# Substitutions in an antibody Fv modelled against a DUF2188 domain-containing protein

The target, a DUF2188 domain-containing protein from *Methylocella silvestris* (residues unprefixed): MPLYTFEVFDGEGAISRCVRNLPNRKAALRYAELLKVELAHRPGVEITVLNAEGAVVAQIERASPRAPRDAPRPDG

The starting Fv (heavy chain H: and light chain L:, each numbered sequentially): VH: EVQLVESGPGLVKPSETLSLTCTVSRFSISRHTWTWIRQPPGKGLEWIGGISSSGSTKYSSWAKSRVTISVDTSKNQFSLKLSSVTAADTAVYYCARSEGESWDESDFMELWGQGTLVTVSS VL: DIQMTQSPSSLSASVGDRVTITCQSIKSRSRPFVGWYQQKPGKAPKLLIYEDDNLQSGVPSRFSGSGSGTDFTLTISSLQPEDFATYYCAGEDLLTDVITFGQGTKVEIK

Co-folded model of the target and the binder:
Amino acid sequence: MPLYTFEVFDGEGAISRCVRNLPNRKAALRYAELLKVELAHRPGVEITVLNAEGAVVAQIERASPRAPRDAPRPDG
Amino acid sequence: EVQLVESGPGLVKPSETLSLTCTVSRFSISRHTWTWIRQPPGKGLEWIGGISSSGSTKYSSWAKSRVTISVDTSKNQFSLKLSSVTAADTAVYYCARSEGESWDESDFMELWGQGTLVTVSS
Amino acid sequence: DIQMTQSPSSLSASVGDRVTITCQSIKSRSRPFVGWYQQKPGKAPKLLIYEDDNLQSGVPSRFSGSGSGTDFTLTISSLQPEDFATYYCAGEDLLTDVITFGQGTKVEIK
């Protein structure tokens, strides 16, 4: 089973990092969505999903209009 | 090579039940998830629902009250029943094989039948 | 069910052009997986891209998918004569497994 890393970020910094063996990318994204639900009381939670090579294979973030318009840049 | 063929009446009267069968050749229906999609003439695609080999079904929200999808492993077939049809149900109906082995994998439709037109004549 | 808003509804392009088609998901509690389909008149759709950015076997490498959050794109890097068709995005809700198609984009020769 492939290894996936989940980096949870709350806008102030990383608040957790975990690793799971999951059968595929869909299972990894589904797990990330469950983590987001568990953290729903925390505004601004984002989750980055990385594969075993360290490549980002998905990001789960707040829904917002894609900033092609005047959306200000978030501060780091 | 794997083939999917839709069969059933091409004409259905309003208020009756539309019934279609997809026959799968050269591949066991006991694997993958199997899907029905439709396309009204000149319009876009509409996912209806699917069934896993274990009999677990998923349906679009509009389909839940009117649609039953079932599998017959002994005949290597799966079927669609759509009740209480109206003119809005006139479409080309496709059966398809989803890419994944189960609902836990990719459900995008990698292999499609050629489609069959069903007309609801008022 | 999620909704997929596809744009543009049609476009005209010349052979060799770079073509970009977009989809936006709405009414979804979760980020969808997105697939892309090509359909020629009188034919069944053909899967091009699955799970956002994976190229389906047998599909030319000039096709690519990308996206995150609610915004997803299909790119054809150099349009070929056989690419004039209608393209559909499809969003899969990760929690329910229900798939919803966009309304389609017709790519016509200029």

All structures and effects on binding described here were predicted computationally, not measured in a laboratory.

## 1. H:Asp104→Tyr and H:Glu105→Met

In CDR-H3, H:Asp104 formed a salt bridge with Arg30 and a backbone hydrogen bond to Asn24, while H:Glu105 made a backbone hydrogen bond to Lys26. Replacing them appeared to impair predicted binding. No reliable pose emerged, perhaps because negative charge had been withdrawn from beside a basic helix.

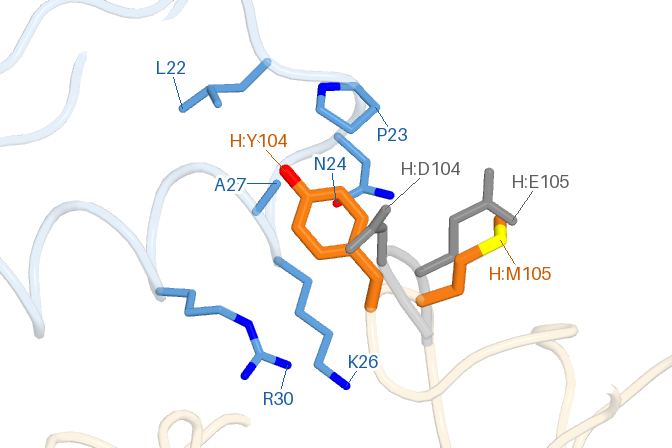
H:Asp104→Tyr and H:Glu105→Met near Asn24, Lys26 and Arg30, with old side chains gray, new ones orange and target residues blue. The close-ups each come from a single predicted structure, whose polar contacts are dashed; the discussion ignores those that don't recur across predictions.

## 2. L:Glu51→Asp and L:Asp97→Tyr

L:Glu51 (CDR-L2) made a backbone hydrogen bond to Arg25, and L:Asp97 (CDR-L3) formed salt bridges with Lys26 and Arg30. The substitutions left the Fv a weaker predicted binder. It could not be placed with confidence; the shorter acid or the bulky, uncharged ring may have been responsible.

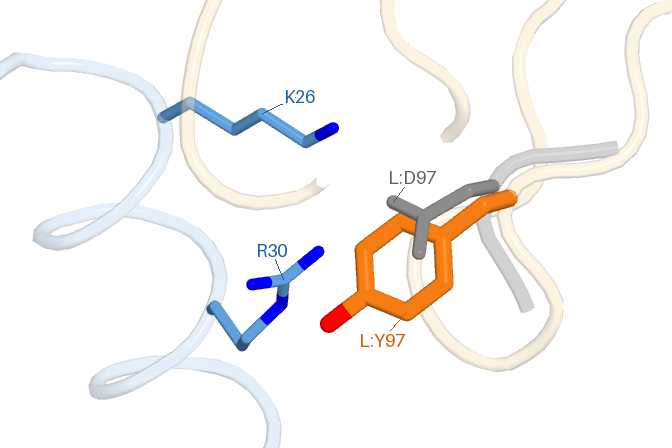
L:Asp97→Tyr, superposed on the parent pose, with Lys26 and Arg30.

## 3. L:Phe33→Gln and L:Leu94→Trp

L:Phe33 (CDR-L1) lay against Arg25, Lys26 and Leu29. L:Leu94 (CDR-L3) touched Lys26 and Leu29 and made a backbone hydrogen bond to Arg30. Compared with the parent sequence, predicted binding was far weaker. The pose was unresolved, but a polar amide and a large indole plausibly suited the nonpolar surface around Leu29 poorly.

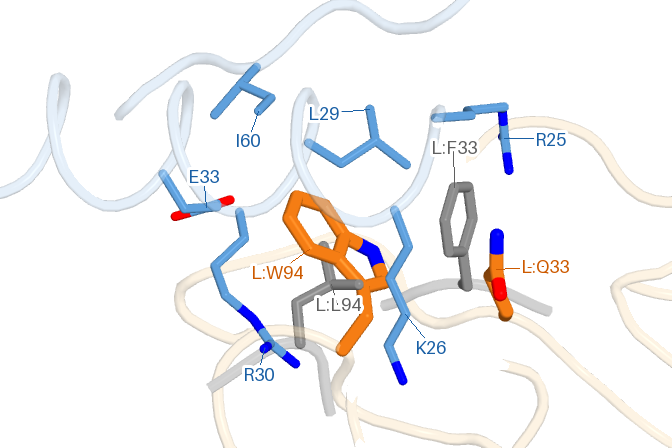
L:Phe33→Gln and L:Leu94→Trp near Arg25, Lys26, Leu29 and Arg30.

## 4. L:Phe33→Met and L:Asp52→Glu

L:Phe33 rested on Arg25, Lys26 and Leu29, whereas L:Asp52 (CDR-L2) only grazed Arg25. Predicted affinity rose, and this mutant became the parent sequence.

L:Met33 kept the packing on Lys26 and Leu29, and L:Glu52 formed a salt bridge with Arg25. L:Glu51 exchanged its backbone bond to Arg25 for a salt bridge, while L:Asp53 lost its bridge to that arginine and L:Arg31 left Leu29. Glutamate's extra reach may have helped, although methionine's contribution could not be separated.

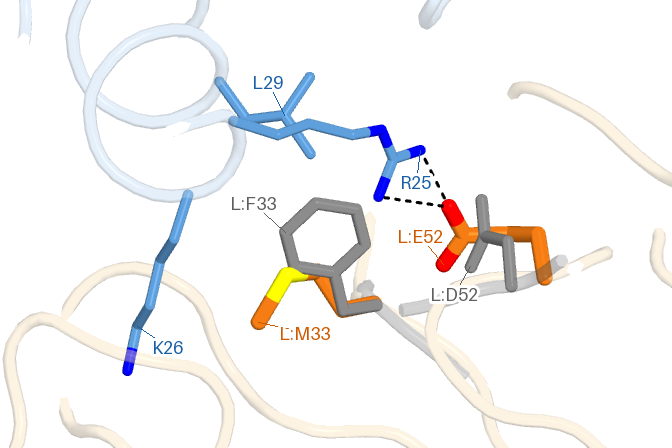
L:Phe33→Met and L:Asp52→Glu with Arg25, Lys26 and Leu29.

## 5. H:Asp104→Tyr and L:Leu94→Arg

H:Asp104 engaged Asn24 and Arg30, and L:Leu94 packed against Leu29 with a backbone bond to Arg30. Benchmarked against the parent sequence, the mutant ranked far lower for predicted binding. It had no dependable pose. Removing an acid while adding a cation probably disfavored the approach to Lys26 and Arg30.

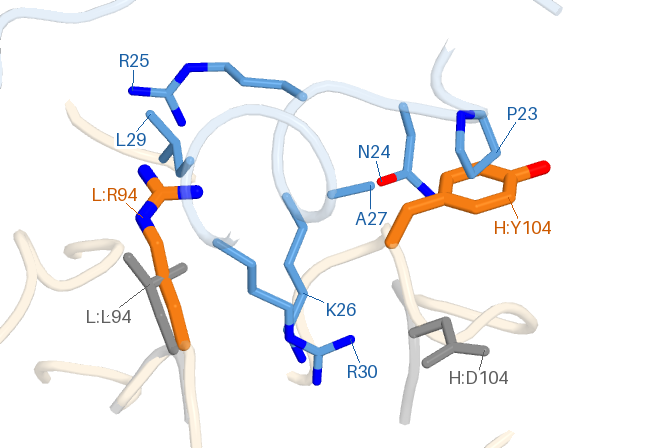
H:Asp104→Tyr and L:Leu94→Arg, superposed on the parent pose, with Lys26, Leu29 and Arg30.

## 6. L:Arg29→Lys and L:Glu52→Asp

L:Arg29 (CDR-L1) made a backbone hydrogen bond to Lys36, and L:Glu52 paired with Arg25. The substitutions appeared to impair modelled binding. L:Lys29 retained the bond, but L:Asp52 scarcely reached Arg25, and L:Glu51 and L:Asp53 reverted to their starting contacts. This reversal suggested that the longer acid mattered, though the lysine may also have contributed.

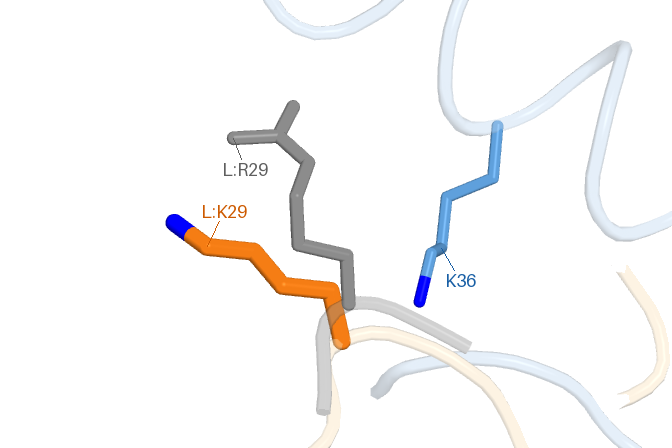
L:Arg29→Lys beside Lys36.

## 7. L:Ser30→Thr and L:Arg31→Gln

In CDR-L1, L:Ser30 lay against Glu33. L:Arg31 made a backbone hydrogen bond to Glu33 and touched Ile60, but sat near the like-charged Arg25. The substitutions left the Fv a stronger predicted binder and were carried forward.

L:Thr30 and L:Gln31 preserved the contacts with Glu33 and Ile60, and the glutamine added a hydrogen bond to the backbone of Gln59, in a target strand. That bond and relief of repulsion could explain the gain, although neither substitution was tested alone.

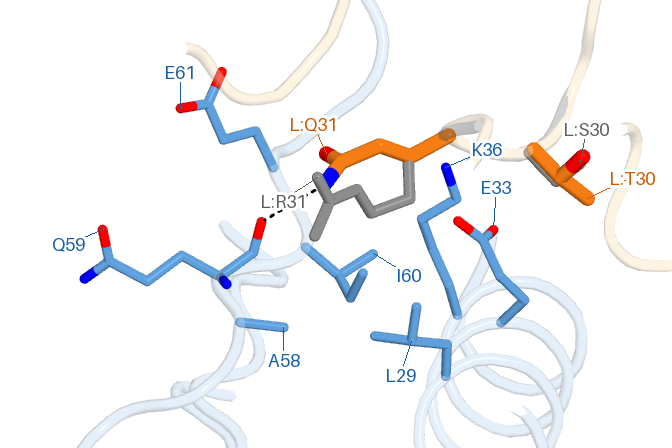
L:Ser30→Thr and L:Arg31→Gln with Glu33, Gln59 and Ile60.

## 8. H:Trp103→Tyr and L:Arg29→Tyr

H:Trp103 (CDR-H3) now made backbone hydrogen bonds to Lys26 and Arg30, while L:Arg29 bonded to Lys36 and lay near the like-charged Arg69. Against the parent sequence, computed binding was weaker.

H:Tyr103 kept only the Lys26 bond. L:Tyr29 still held Lys36 and also lay against Pro72, Arg73 and Pro74, and further contacts appeared with Glu33, Leu34 and Glu61. These additions may not have offset the lost Arg30 bond.

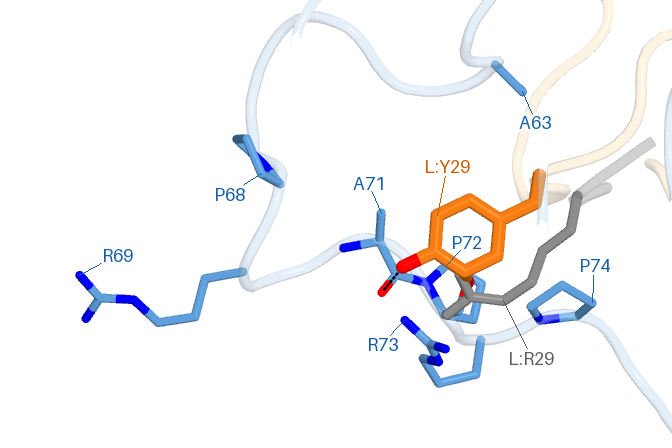
L:Arg29→Tyr with Arg69, Pro72, Arg73 and Pro74.

## 9. H:Asp104→Gly and L:Glu52→Gln

H:Asp104 and L:Glu52 formed salt bridges with Arg30 and Arg25, respectively. Predicted affinity fell sharply, and no credible pose remained. Neither substitution added bulk, so the lost charges were the likelier cause, possibly compounded by glycine's flexibility.

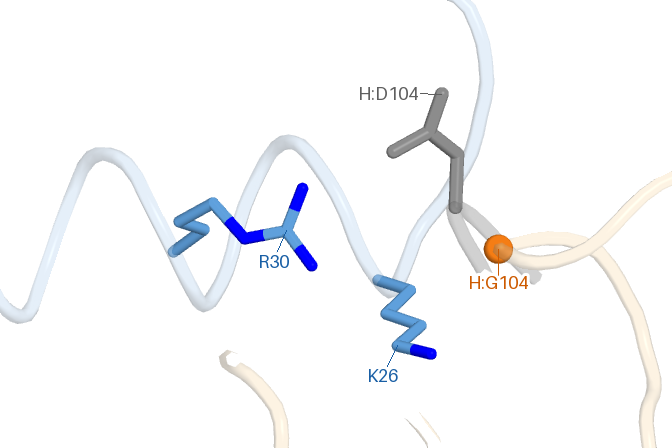
H:Asp104→Gly with Lys26 and Arg30.

## 10. L:Gln31→His and L:Glu51→Gln

L:Gln31 contacted Glu33, Ile60 and the Gln59 backbone, while L:Glu51 paired with Arg25. The mutant ranked below the parent sequence for predicted binding. L:His31 kept Glu33 and Ile60 but lost Gln59, and L:Gln51 offered Arg25 only a neutral hydrogen bond. Either loss could have accounted for the decline.

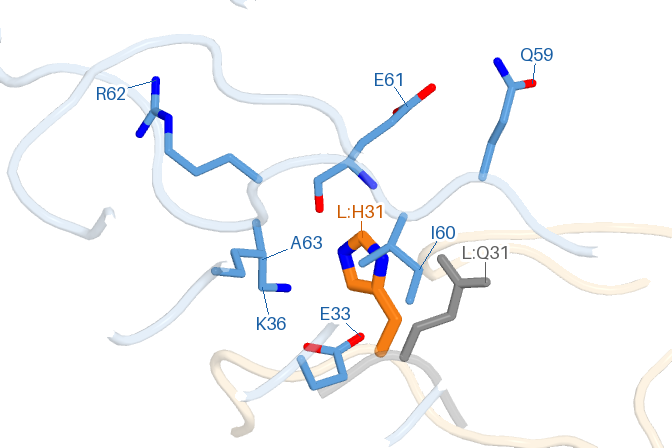
L:Gln31→His with Glu33, Gln59 and Ile60.

## 11. L:Arg29→Gly and L:Asp97→Ser

L:Arg29 bonded to Lys36 and lay close to Arg69, and L:Asp97 formed salt bridges with Lys26 and Arg30. The substitutions appeared to have little effect on predicted binding and were not retained. L:Gly29 kept the backbone bond, and L:Ser97 hydrogen-bonded to Lys26. Reduced repulsion may have balanced the lost bridges, or neither change mattered much.

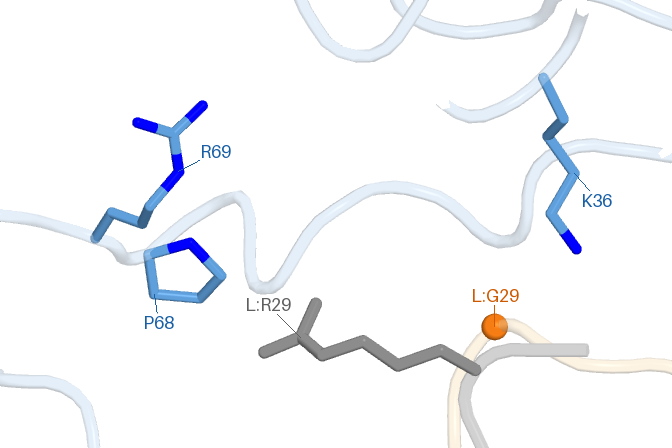
L:Arg29→Gly with Lys36, Pro68 and Arg69.

## 12. H:Asp104→Asn and L:Asp97→Glu

Both aspartates paired with Arg30; H:Asp104 also bonded to Asn24, and L:Asp97 to Lys26. The substitutions left the Fv a weaker binder in the prediction.

L:Glu97 maintained its salt bridges and added packing, as did L:Leu94 on Arg30 and L:Leu95 on Leu34. H:Asn104 kept the Asn24 bond but lost the Arg30 bridge. Since asparagine closely matches aspartate in shape, the missing charge was the likeliest explanation.

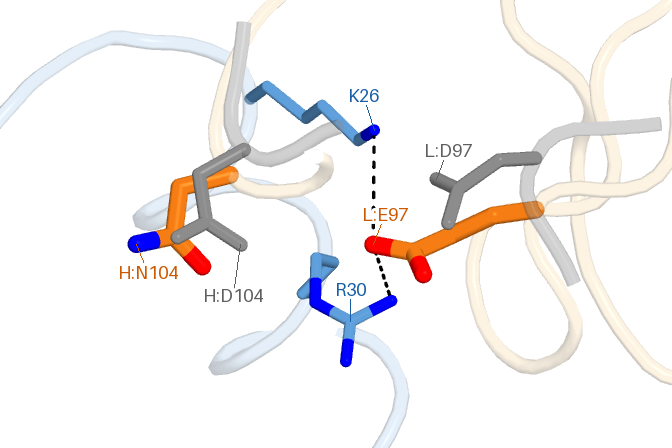
H:Asp104→Asn and L:Asp97→Glu with Lys26 and Arg30.

## 13. H:Asp104→Phe and H:Ser106→Tyr

H:Asp104 held Asn24 and Arg30, whereas H:Ser106 (CDR-H3) hardly met Lys26. Relative to the parent sequence, modelled binding was weaker.

H:Phe104 made only glancing contacts. H:Tyr106 gained a backbone bond to Lys26 and L:Leu95 reached Leu34, but H:Glu105 lost its bond and H:Asp107 its salt bridge to Lys26. The rings seemed to disturb the loop's polar network.

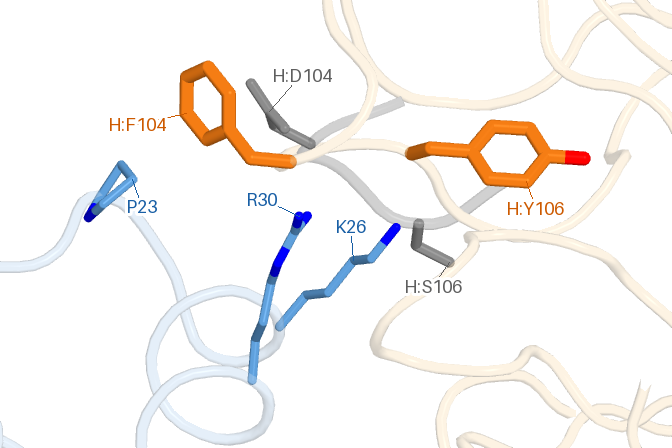
H:Asp104→Phe and H:Ser106→Tyr with Pro23, Lys26 and Arg30.

## 14. H:Asp107→Asn and L:Arg29→Glu

H:Asp107 (CDR-H3) formed a salt bridge with Lys26, and L:Arg29 bonded to Lys36 while lying near Arg69. Predicted affinity rose, and the mutant became the parent sequence.

H:Asn107 had no persistent target contact, and L:Glu29 merely brushed Glu33 and Lys36, so direct contacts did not explain the gain. Charge reversal near Lys36 and Arg69 may have helped, while Lys26 still had L:Glu92 and L:Asp97 as partners.

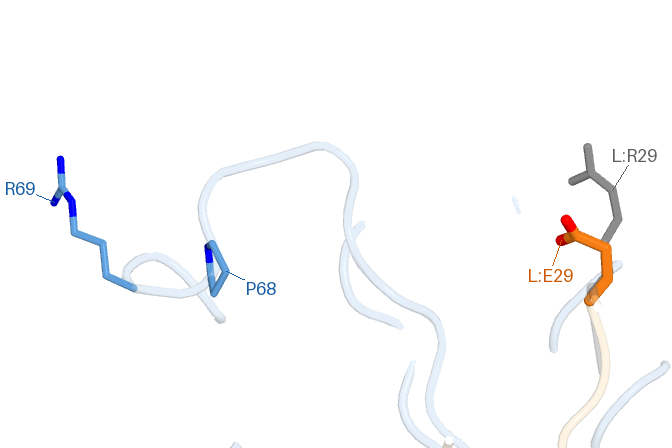
L:Arg29→Glu with Pro68 and Arg69.

## 15. L:Glu52→Gln and L:Leu94→Glu

L:Glu52 paired with Arg25, and L:Leu94 lay against Leu29 with a backbone bond to Arg30. The mutant ranked far below the parent sequence for predicted binding, and its pose was indeterminate. Although net charge was unchanged, Arg25 probably lost a partner while a carboxylate was placed against nonpolar Leu29.

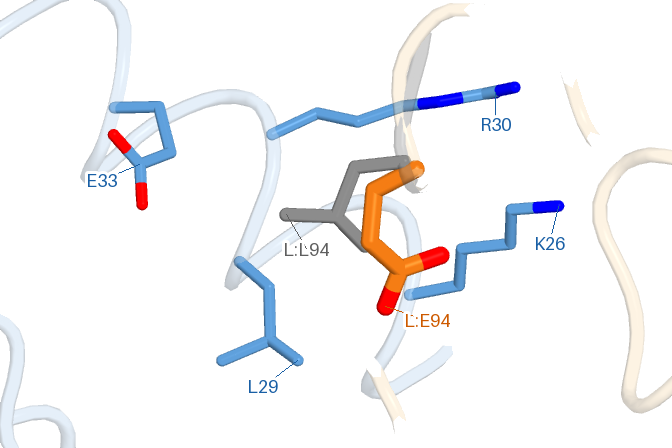
L:Glu52→Gln's partner substitution, L:Leu94→Glu, superposed on the parent pose, with Lys26, Leu29, Arg30 and Glu33.

## The resulting design and the preferences of the target

The best design was mutant 14, which carried H:Asp107→Asn, L:Arg29→Glu, L:Ser30→Thr, L:Arg31→Gln, L:Phe33→Met and L:Asp52→Glu. Its predicted binding was far better than that of the starting Fv, and its interface was modelled with moderate confidence.

Its sequences were: VH: EVQLVESGPGLVKPSETLSLTCTVSRFSISRHTWTWIRQPPGKGLEWIGGISSSGSTKYSSWAKSRVTISVDTSKNQFSLKLSSVTAADTAVYYCARSEGESWDESNFMELWGQGTLVTVSS VL: DIQMTQSPSSLSASVGDRVTITCQSIKSETQPMVGWYQQKPGKAPKLLIYEEDNLQSGVPSRFSGSGSGTDFTLTISSLQPEDFATYYCAGEDLLTDVITFGQGTKVEIK

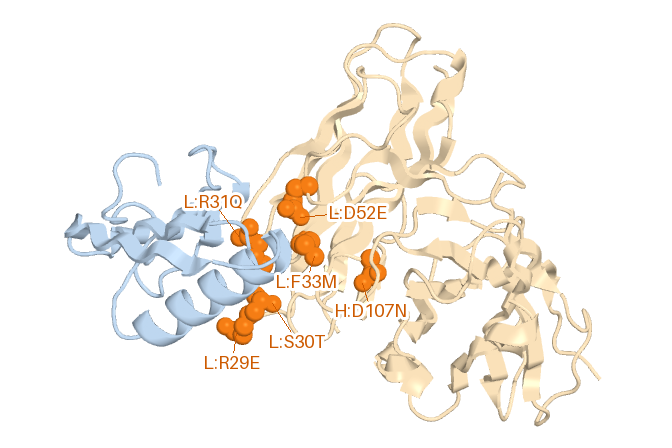
The whole final complex, with the target pale blue, the binder pale orange and side chains that differ from the start as orange spheres.

Because substitutions were always paired, preferences at single positions remained inferences. The predictions favored well-placed acids around the basic helix: L:Glu51 and L:Glu52 for Arg25, L:Glu92 and L:Asp97 for Lys26, and H:Asp104 with L:Asp97 for Arg30. H:Trp103 and H:Glu105 supported these with backbone hydrogen bonds. Not every acid was needed, since H:Asp107 was lost in an improved mutant and L:Asp97 gave way to serine in an equivalent one.

Around Leu29, the predictions favored medium-sized nonpolar side chains, namely L:Met33 and L:Leu94. Toward Glu33 and the Gln59–Ile60 strand they favored the neutral, polar L:Thr30 and L:Gln31, with glutamate rather than arginine at L:29.

The changes to avoid were replacing H:Asp104, shortening or neutralizing L:Glu51 or L:Glu52, and putting bulk or charge in place of L:Leu94. Every mutant that introduced an aromatic residue also had lower predicted affinity, even when it gained contacts.